Client: My target is a DUF2750 domain-containing protein from Pseudoalteromonas: MSEHLERINDFVNQLKHSQQAFVLSSESGLLIAQSEFNDERDALLIWSSSEMAQQQCKGEWQHFNVIEINFDDVVDLLPHLREDELLIGLDLSDEQIAIELEADSLLEALSND

My starting binder is an antibody Fv: VH: QVQLQESGPGLVKPSETLSLTCTVSGFSINLFLNHWVRQAPGKGLEWLGVINSGGSTNYNTPFTSRLTISVDTSKNQFSLKLSSVTAADTAVYYCARGLTPLIPHWGQGTLVTVSS VL: EIVLTQSPDFQSVTPKEKVTITCRASQSVGNNLHWYQQKPDQSPKLLIKHASTLLSGIPSRFSGSGSGTDFTLTINSLEAEDAATYYCQQTNNFPLTFGQGTKLEIK

Computed backbone of the complex, before any changes:
Amino acid sequence: MSEHLERINDFVNQLKHSQQAFVLSSESGLLIAQSEFNDERDALLIWSSSEMAQQQCKGEWQHFNVIEINFDDVVDLLPHLREDELLIGLDLSDEQIAIELEADSLLEALSND
Amino acid sequence: QVQLQESGPGLVKPSETLSLTCTVSGFSINLFLNHWVRQAPGKGLEWLGVINSGGSTNYNTPFTSRLTISVDTSKNQFSLKLSSVTAADTAVYYCARGLTPLIPHWGQGTLVTVSS
Amino acid sequence: EIVLTQSPDFQSVTPKEKVTITCRASQSVGNNLHWYQQKPDQSPKLLIKHASTLLSGIPSRFSGSGSGTDFTLTINSLEAEDAATYYCQQTNNFPLTFGQGTKLEIK
Repeated sequence: MSEHLERINDFVNQLKHSQQAFVLSSESGLLIAQSEFNDERDALLIWSSSEMAQQQCKGEWQHFNVIEINFDDVVDLLPHLREDELLIGLDLSDEQIAIELEADSLLEALSND
Repeated sequence: QVQLQESGPGLVKPSETLSLTCTVSGFSINLFLNHWVRQAPGKGLEWLGVINSGGSTNYNTPFTSRLTISVDTSKNQFSLKLSSVTAADTAVYYCARGLTPLIPHWGQGTLVTVSS
Repeated sequence: EIVLTQSPDFQSVTPKEKVTITCRASQSVGNNLHWYQQKPDQSPKLLIKHASTLLSGIPSRFSGSGSGTDFTLTINSLEAEDAATYYCQQTNNFPLTFGQGTKLEIK
């Protein structure tokens, strides 16, 4: 629980500082993966660094390209995830599964000072 | 709340080009797949094609020679052009959108009639 | 191109009855099969995504099942407002394709 919150806070602080985040895109749209914790939910995957995102462009995901988006794009995207009943998954790596949370929870965290 | 609104002429003459625009409100269209789907009166849904944020398109096979889908990010719009129309192209045209090929968001549709 | 064939094309049904609509794909689409409801003069409405996942706000009398090539939409205890045309759609391959539709009417 505390590690979960720490990773969320780290992502939020990095996004506020850099004003950028990264998603994977293909001709079939943005990368959405099944939730690791709820078989009935899916999550949009997002990264705080281009390098971390690029490392995932392999295997079944080798056809994806890294797309940089700015802070305002993330804020605008989150209500659409809620409407589509999608989670958001932060900073998936080979070492750690993504931190999954509701879009409204991330939006609230981005609004706090 | 995402809204999509089709606009364009409701009447087009045979052999001319059908041209429609979809205006997306509420945010930039550059992260989404933007689709056109049509439905002839009394008939089923027919997927026409899609354009992604990178400008890549996929068109349904019968339309590859006549269909152009384009995007204007500065106006938050995407467009349909269908050339050399006939009466068979009379339909309600929907613009639609999703983060993936799944289509949860649809415009209200606009009827285009092809008639002399 | 993946062809989706729905059955039946048309059905007149009595309220409270169970209704079953099928969709058969010409090749496997995994679970990338979705169901839409369209009422007269309205845009299609997504009901079920990925074969069996019911969208929020859709009545629990709707359910979906299947994988691969054979899919079923079920309406348990039909309501009058369920009179509509239902479409399956696959998103496994471009071009995206819809079934021909199943029209349900109330007796």

Where does it sit?

Consultant: The structures and outcomes here are all computed rather than measured, so read every effect on binding as a prediction. Numbering is sequential along each chain.

The target site combines a loop spanning Glu27 to Leu30, a hydrophobic patch including Ile32, Ile69 and Leu77, and a helix that runs past His80 to the acidic Glu83, Asp84 and Glu85. VH Leu31 rests on the patch, VH Phe27 and Phe32 meet target His80, and VH Leu99 makes a backbone-to-backbone hydrogen bond with target Leu30. Each variant is built on, and compared with, the best design so far, called the parent.

Client: Describe the change in predicted affinity from VH L31I with VL T53N.

Consultant: Predicted affinity falls, so the parent stays. VH Ile31 keeps target Leu77 but trades Ile69 for Leu30, while VL position 53 makes no lasting contact either way. Isoleucine branches closer to the backbone and may fit the patch less well, though the two substitutions are not separated.

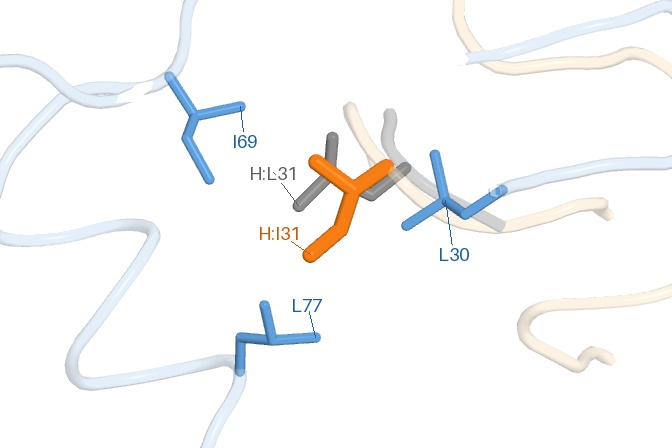
VH L31I beside target Leu30, Ile69 and Leu77, with the old side chain gray, the new one orange and target residues blue. The close-ups each come from a single predicted structure, whose polar contacts are dashed; some don't hold up in repeat predictions, and the text doesn't count them.

Client: Which direction does affinity move with VH H105R and VL S56R?

Consultant: Hardly anywhere in the prediction, and neither is kept. VH Arg105 replaces a hydrogen bond to target Asp84 with salt bridges to Glu83 and Asp84. VL Arg56 retains the backbone bond to target Glu85 but approaches target Arg41, where repulsion may offset any gain.

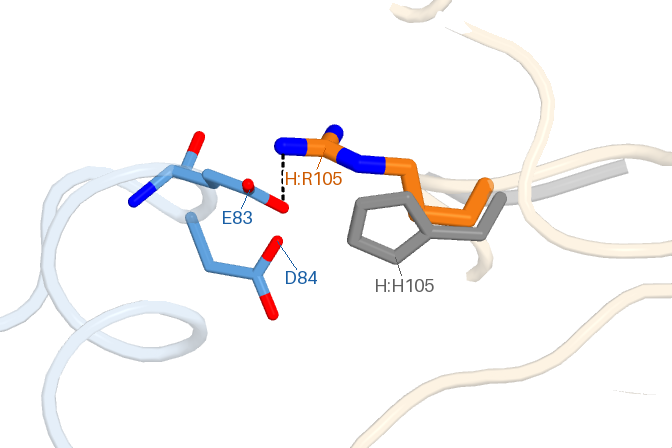
VH H105R beside target Glu83 and Asp84.

Client: Would VL H50K/L55H help or hurt the interaction?

Consultant: Neither, really, as modelled, so the parent stands. VL Lys50 turns a glancing contact with target Asp42 into a salt bridge, and VL His55 only grazes the acidic stretch. VL Lys49 also pairs with target Glu85, while VH Leu31 loses target Leu77. Exposed salt bridges often barely repay the cost of displacing water.

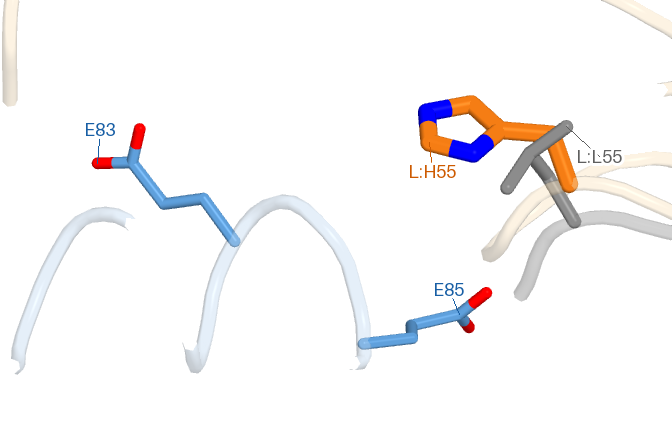
VL L55H beside target Glu83 and Glu85.

Client: After VH L99E with VL F94M, does binding go down?

Consultant: Yes, predicted binding goes down, and both are dropped. In the parent, VH Leu99 lies against target Leu77, and VL Phe94 against target Glu27 and Ser28. The variant cannot be placed reliably, so its contacts are unknown. A charge in hydrophobic surroundings is a plausible but unproven cause.

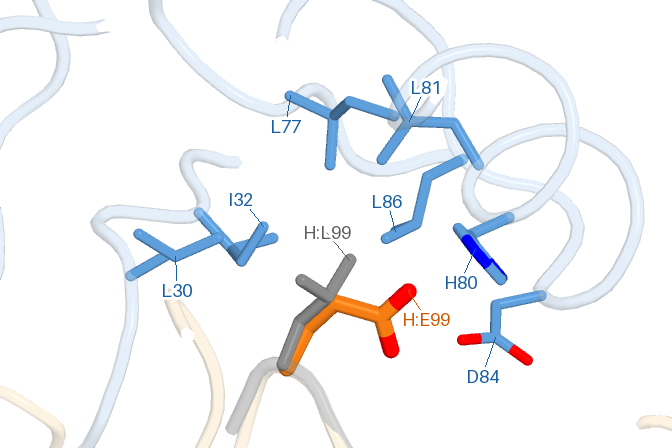
VH L99E with target residues including Leu30, Ile32, Leu77 and Leu81.

Client: So if I introduce VL F94N alone, does binding drop?

Consultant: No, it is predicted to hold steady, and the parent is unchanged. Asparagine gives up the ring's packing against target Glu27 and Ser28, which suggests that this packing contributes little in this parent.

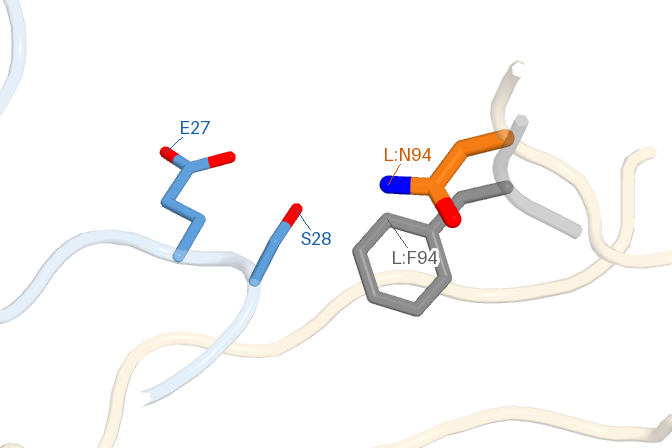
VL F94N beside target Glu27 and Ser28.

Client: What happens to predicted affinity with VH P104R?

Consultant: It rises, and this variant becomes the parent. Proline at this CDR-H3 position only brushes target Asp84. Arginine forms a salt bridge with it, hydrogen bonds to the backbone of target Glu83 and lies against both. A long, positive side chain appears to suit this acidic helix end, even though VH His105 loses its bond to target Asp84.

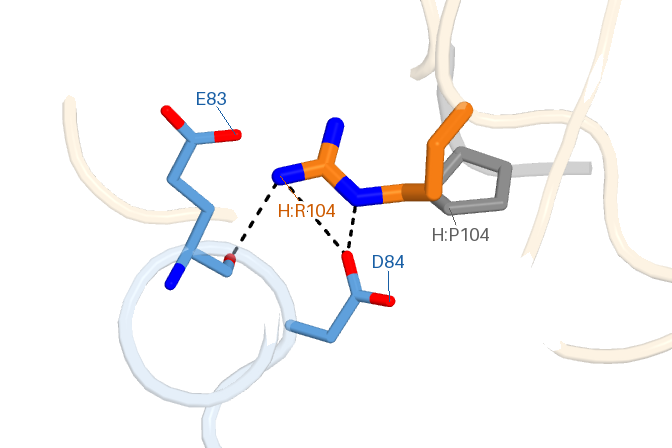
VH P104R beside target Glu83 and Asp84.

Client: Which way does affinity move with VH G54D?

Consultant: Computed affinity stays put, so the parent keeps glycine. Neither residue at this CDR-H2 position has a consistent partner on the target.

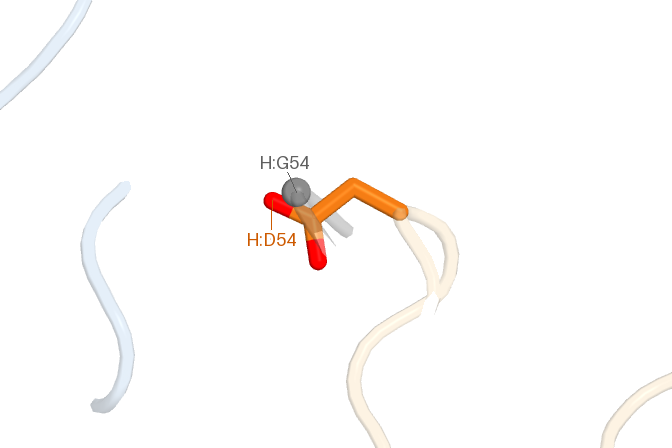
VH G54D, with no target residue near enough to draw.

Client: Would VH P101N with VL F94N help or hurt?

Consultant: Help, by the prediction, and both carry forward. Where proline simply rests against target Ser28, VH Asn101 adds two hydrogen bonds, one between backbones. Unlike proline, asparagine has a backbone NH to donate. VL Asn94 only skims target Glu27, and VH Asn52 and VL Lys49 lose bonds to the target backbone. Since VL F94N alone is neutral in an earlier parent, VH P101N is the likelier source of the gain.

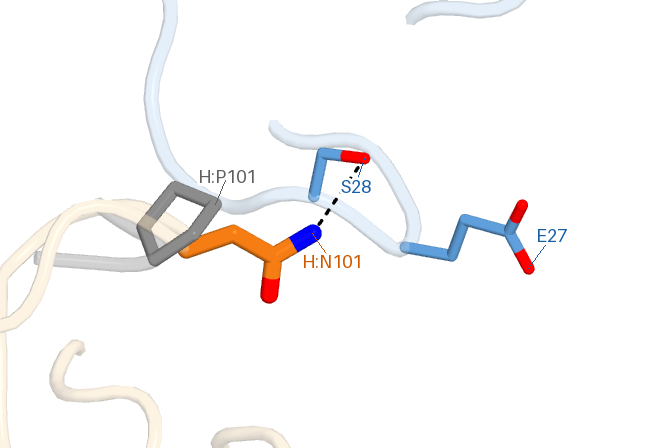
VH P101N beside target Glu27 and Ser28.

Client: After VH L99T/R104N, does binding go down?

Consultant: Yes, predicted binding falls steeply, and the parent stays. No dependable model of the complex emerges. Asparagine cannot keep the salt bridge from VH Arg104 to target Asp84, and threonine offers less hydrophobic surface where VH Leu99 bonds to target Leu30. Either or both could be responsible.

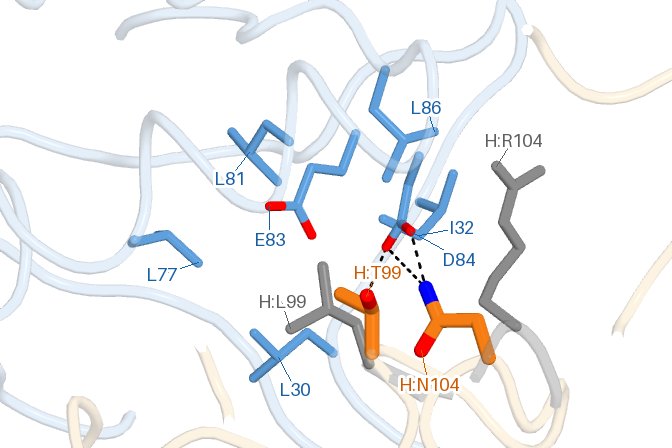
VH L99T/R104N with target residues including Leu30, Leu77, Glu83 and Asp84.

Client: If I introduce VH F32H, does binding weaken?

Consultant: No, modelled binding stays level, and the substitution is not adopted. Histidine lies against target His80 just as phenylalanine does, so either ring seems adequate, although neighbouring VH Leu31 loses target Leu30 and Ile69.

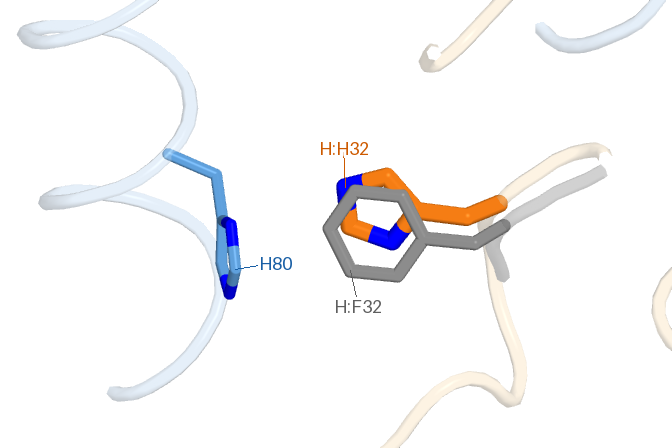
VH F32H beside target His80.

Client: Describe the effect of VH F27L/L31F.

Consultant: Predicted affinity falls, so both are set aside. VH Leu27 keeps target Asp76 and adds His80. VH Phe31 keeps target Ile69 but leaves Leu30 and Leu77 for Asp73, and VH Asn101 loses a hydrogen bond to target Ser28. The ring may be too bulky for the patch, but its effect is not isolated.

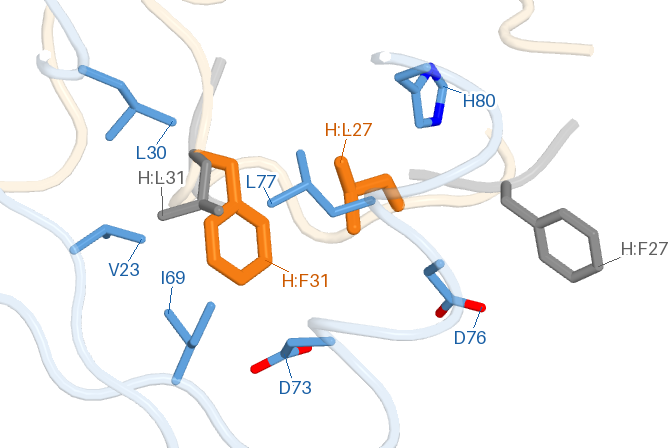
VH F27L/L31F with target residues including Leu30, Ile69, Asp73, Asp76 and His80.

Client: Which direction does affinity take with VH G54D and VL N94F?

Consultant: Upward in the prediction, making this the parent. The restored VL Phe94 settles against target Glu27, which asparagine hardly reaches, while VH Asp54 still has no stable contact. VH Asn52 regains its bond to the backbone of target Ser26, and VL Ser56 adds one to target Glu85, though some packing on the helix is lost. Each position is neutral when changed alone in earlier parents, so the contacts do not settle the credit.

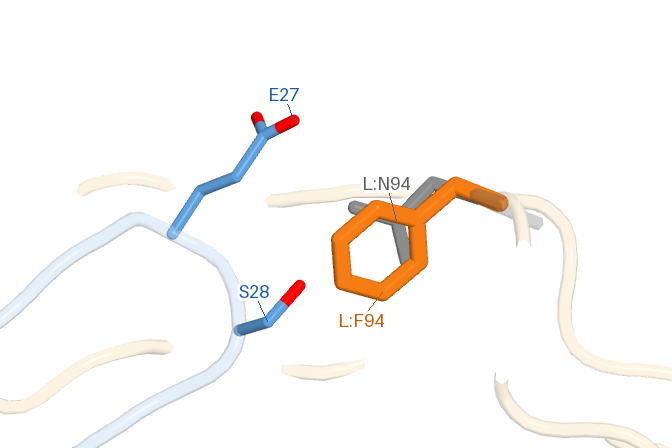
VL N94F beside target Glu27 and Ser28.

Client: Would VH F27H with VL F94R help or hurt?

Consultant: It is predicted to hurt, and neither is kept. VH His27 preserves a backbone bond to target His80, and VL Arg94 adds a bond to the backbone of target Glu27. However, VH Leu33, Asn52 and Asn101 each lose a contact with target Ser26 or Ser28. A disturbed grip on that loop may outweigh the new bond.

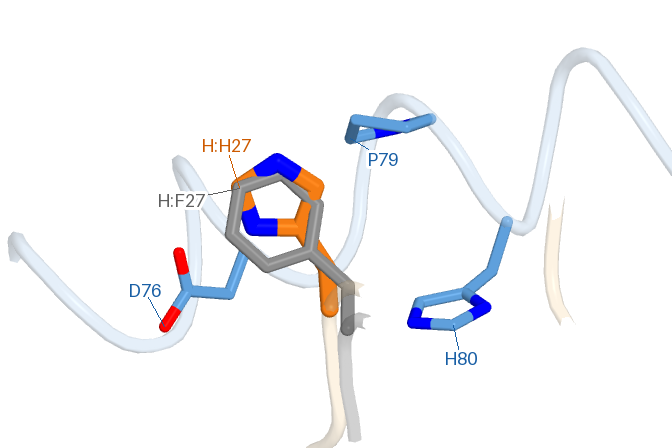
VH F27H beside target Asp76, Pro79 and His80.

Client: After VH N58S with VL T53I, is binding lower?

Consultant: Yes, computed binding is lower, so the parent remains. VH Ser58 loses a faint contact with target Glu27, while VL Ile53 sits more fully against target Glu40. VH Phe27 gains packing on the target helix as VH Ile29 leaves target Leu77. These shifts do not clearly explain the decline.

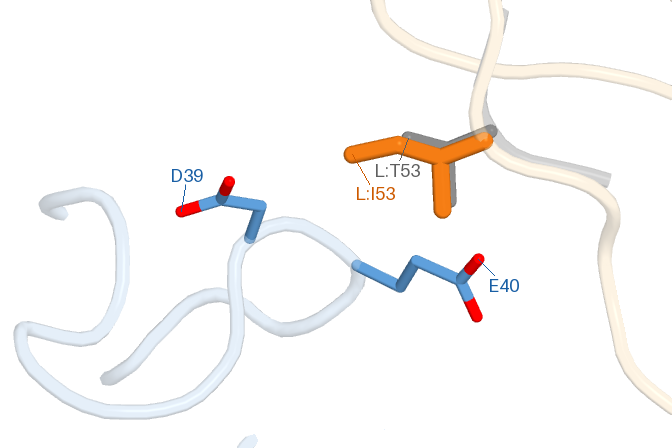
VL T53I beside target Asp39 and Glu40.

Client: So if I introduce VH L31Y, does binding go down?

Consultant: Yes, it is expected to drop, and leucine stays. Tyrosine keeps target Ile69, reaches Ile67 and hydrogen bonds to Asp73, but gives up Leu30. VH Ile29 also loses target Leu77. The polar contact apparently cannot make up for the lost hydrophobic fit.

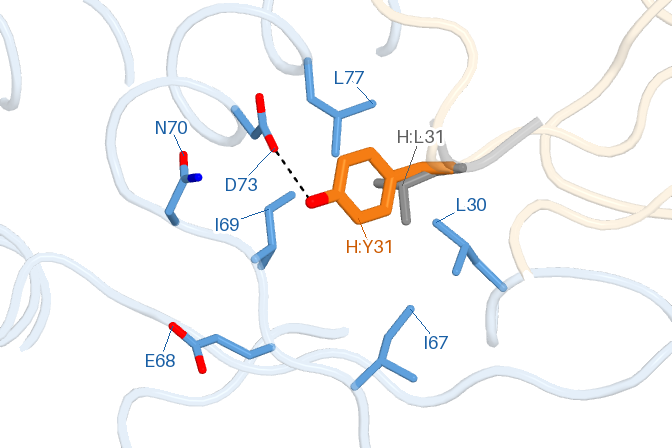
VH L31Y with target residues including Leu30, Ile67, Ile69 and Asp73.

Client: How does predicted affinity change with VH R104E?

Consultant: It falls sharply, so arginine stays. Glutamate still touches target Asp84, but like charges replace the salt bridge, and the bonds to the backbone of target Glu83 and Asp84 disappear. Together with the gain over proline, this suggests a need for positive charge and hydrogen bond donors here.

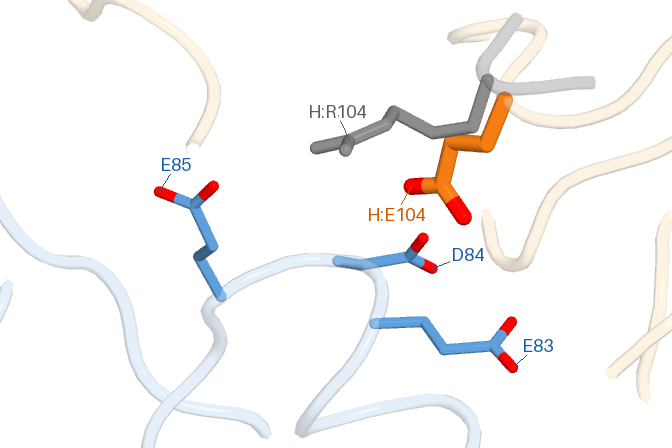
VH R104E beside target Glu83, Asp84 and Glu85.

Client: Where does affinity go with VH L31R?

Consultant: Far downward in the prediction, and the parent stands. Arginine keeps target Ile69 and forms a salt bridge with Asp73, yet loses Leu30, while VH Ile29 again parts from target Leu77. Putting a charge on this hydrophobic patch probably costs more than the salt bridge returns.

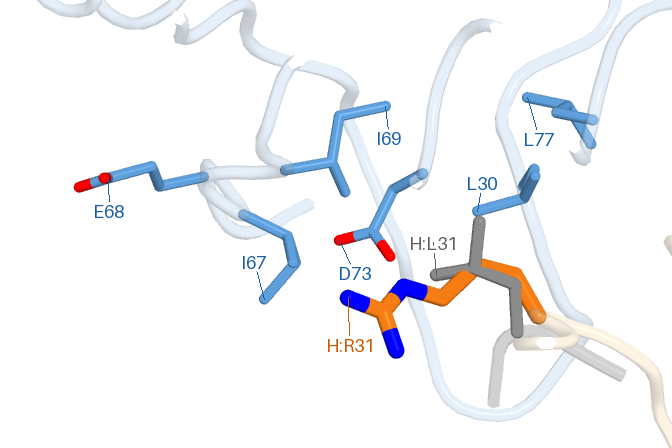
VH L31R with target residues including Leu30, Ile69, Asp73 and Leu77.

Client: Which design is best overall?

Consultant: The one carrying VH G54D/P101N/P104R, with VL back at its starting sequence: VH: QVQLQESGPGLVKPSETLSLTCTVSGFSINLFLNHWVRQAPGKGLEWLGVINSDGSTNYNTPFTSRLTISVDTSKNQFSLKLSSVTAADTAVYYCARGLTNLIRHWGQGTLVTVSS VL: EIVLTQSPDFQSVTPKEKVTITCRASQSVGNNLHWYQQKPDQSPKLLIKHASTLLSGIPSRFSGSGSGTDFTLTINSLEAEDAATYYCQQTNNFPLTFGQGTKLEIK

Its predicted binding is far better than the starting design's, and its interface is modelled with confidence.

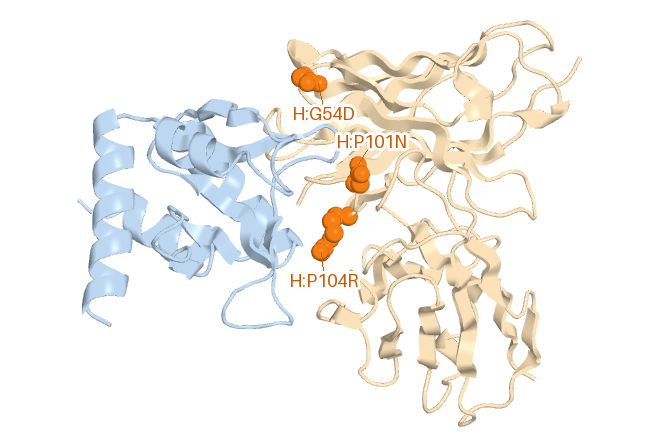
The final complex, with the target pale blue, the binder pale orange and the side chains of VH G54D/P101N/P104R as orange spheres.

Client: What does this target want from a binder?

Consultant: The predictions favor arginine at VH 104 against target Glu83 and Asp84, asparagine at VH 101 bonding to target Ser28, and leucines at VH 31 and 99 on the hydrophobic surface around target Leu30. Support for VH Leu99 comes only from paired substitutions. Around that core, either phenylalanine or histidine at VH 32 suits target His80, and VH Asp54 with VL Phe94 is favored as a pair.

They argue against an acid at VH 104, against arginine or large rings at VH 31, and more tentatively against polar residues at VH 99. Extra salt bridges or hydrogen bonds do not by themselves raise predicted affinity, especially when they come at the expense of hydrophobic packing or the hold on the target's Ser28 loop.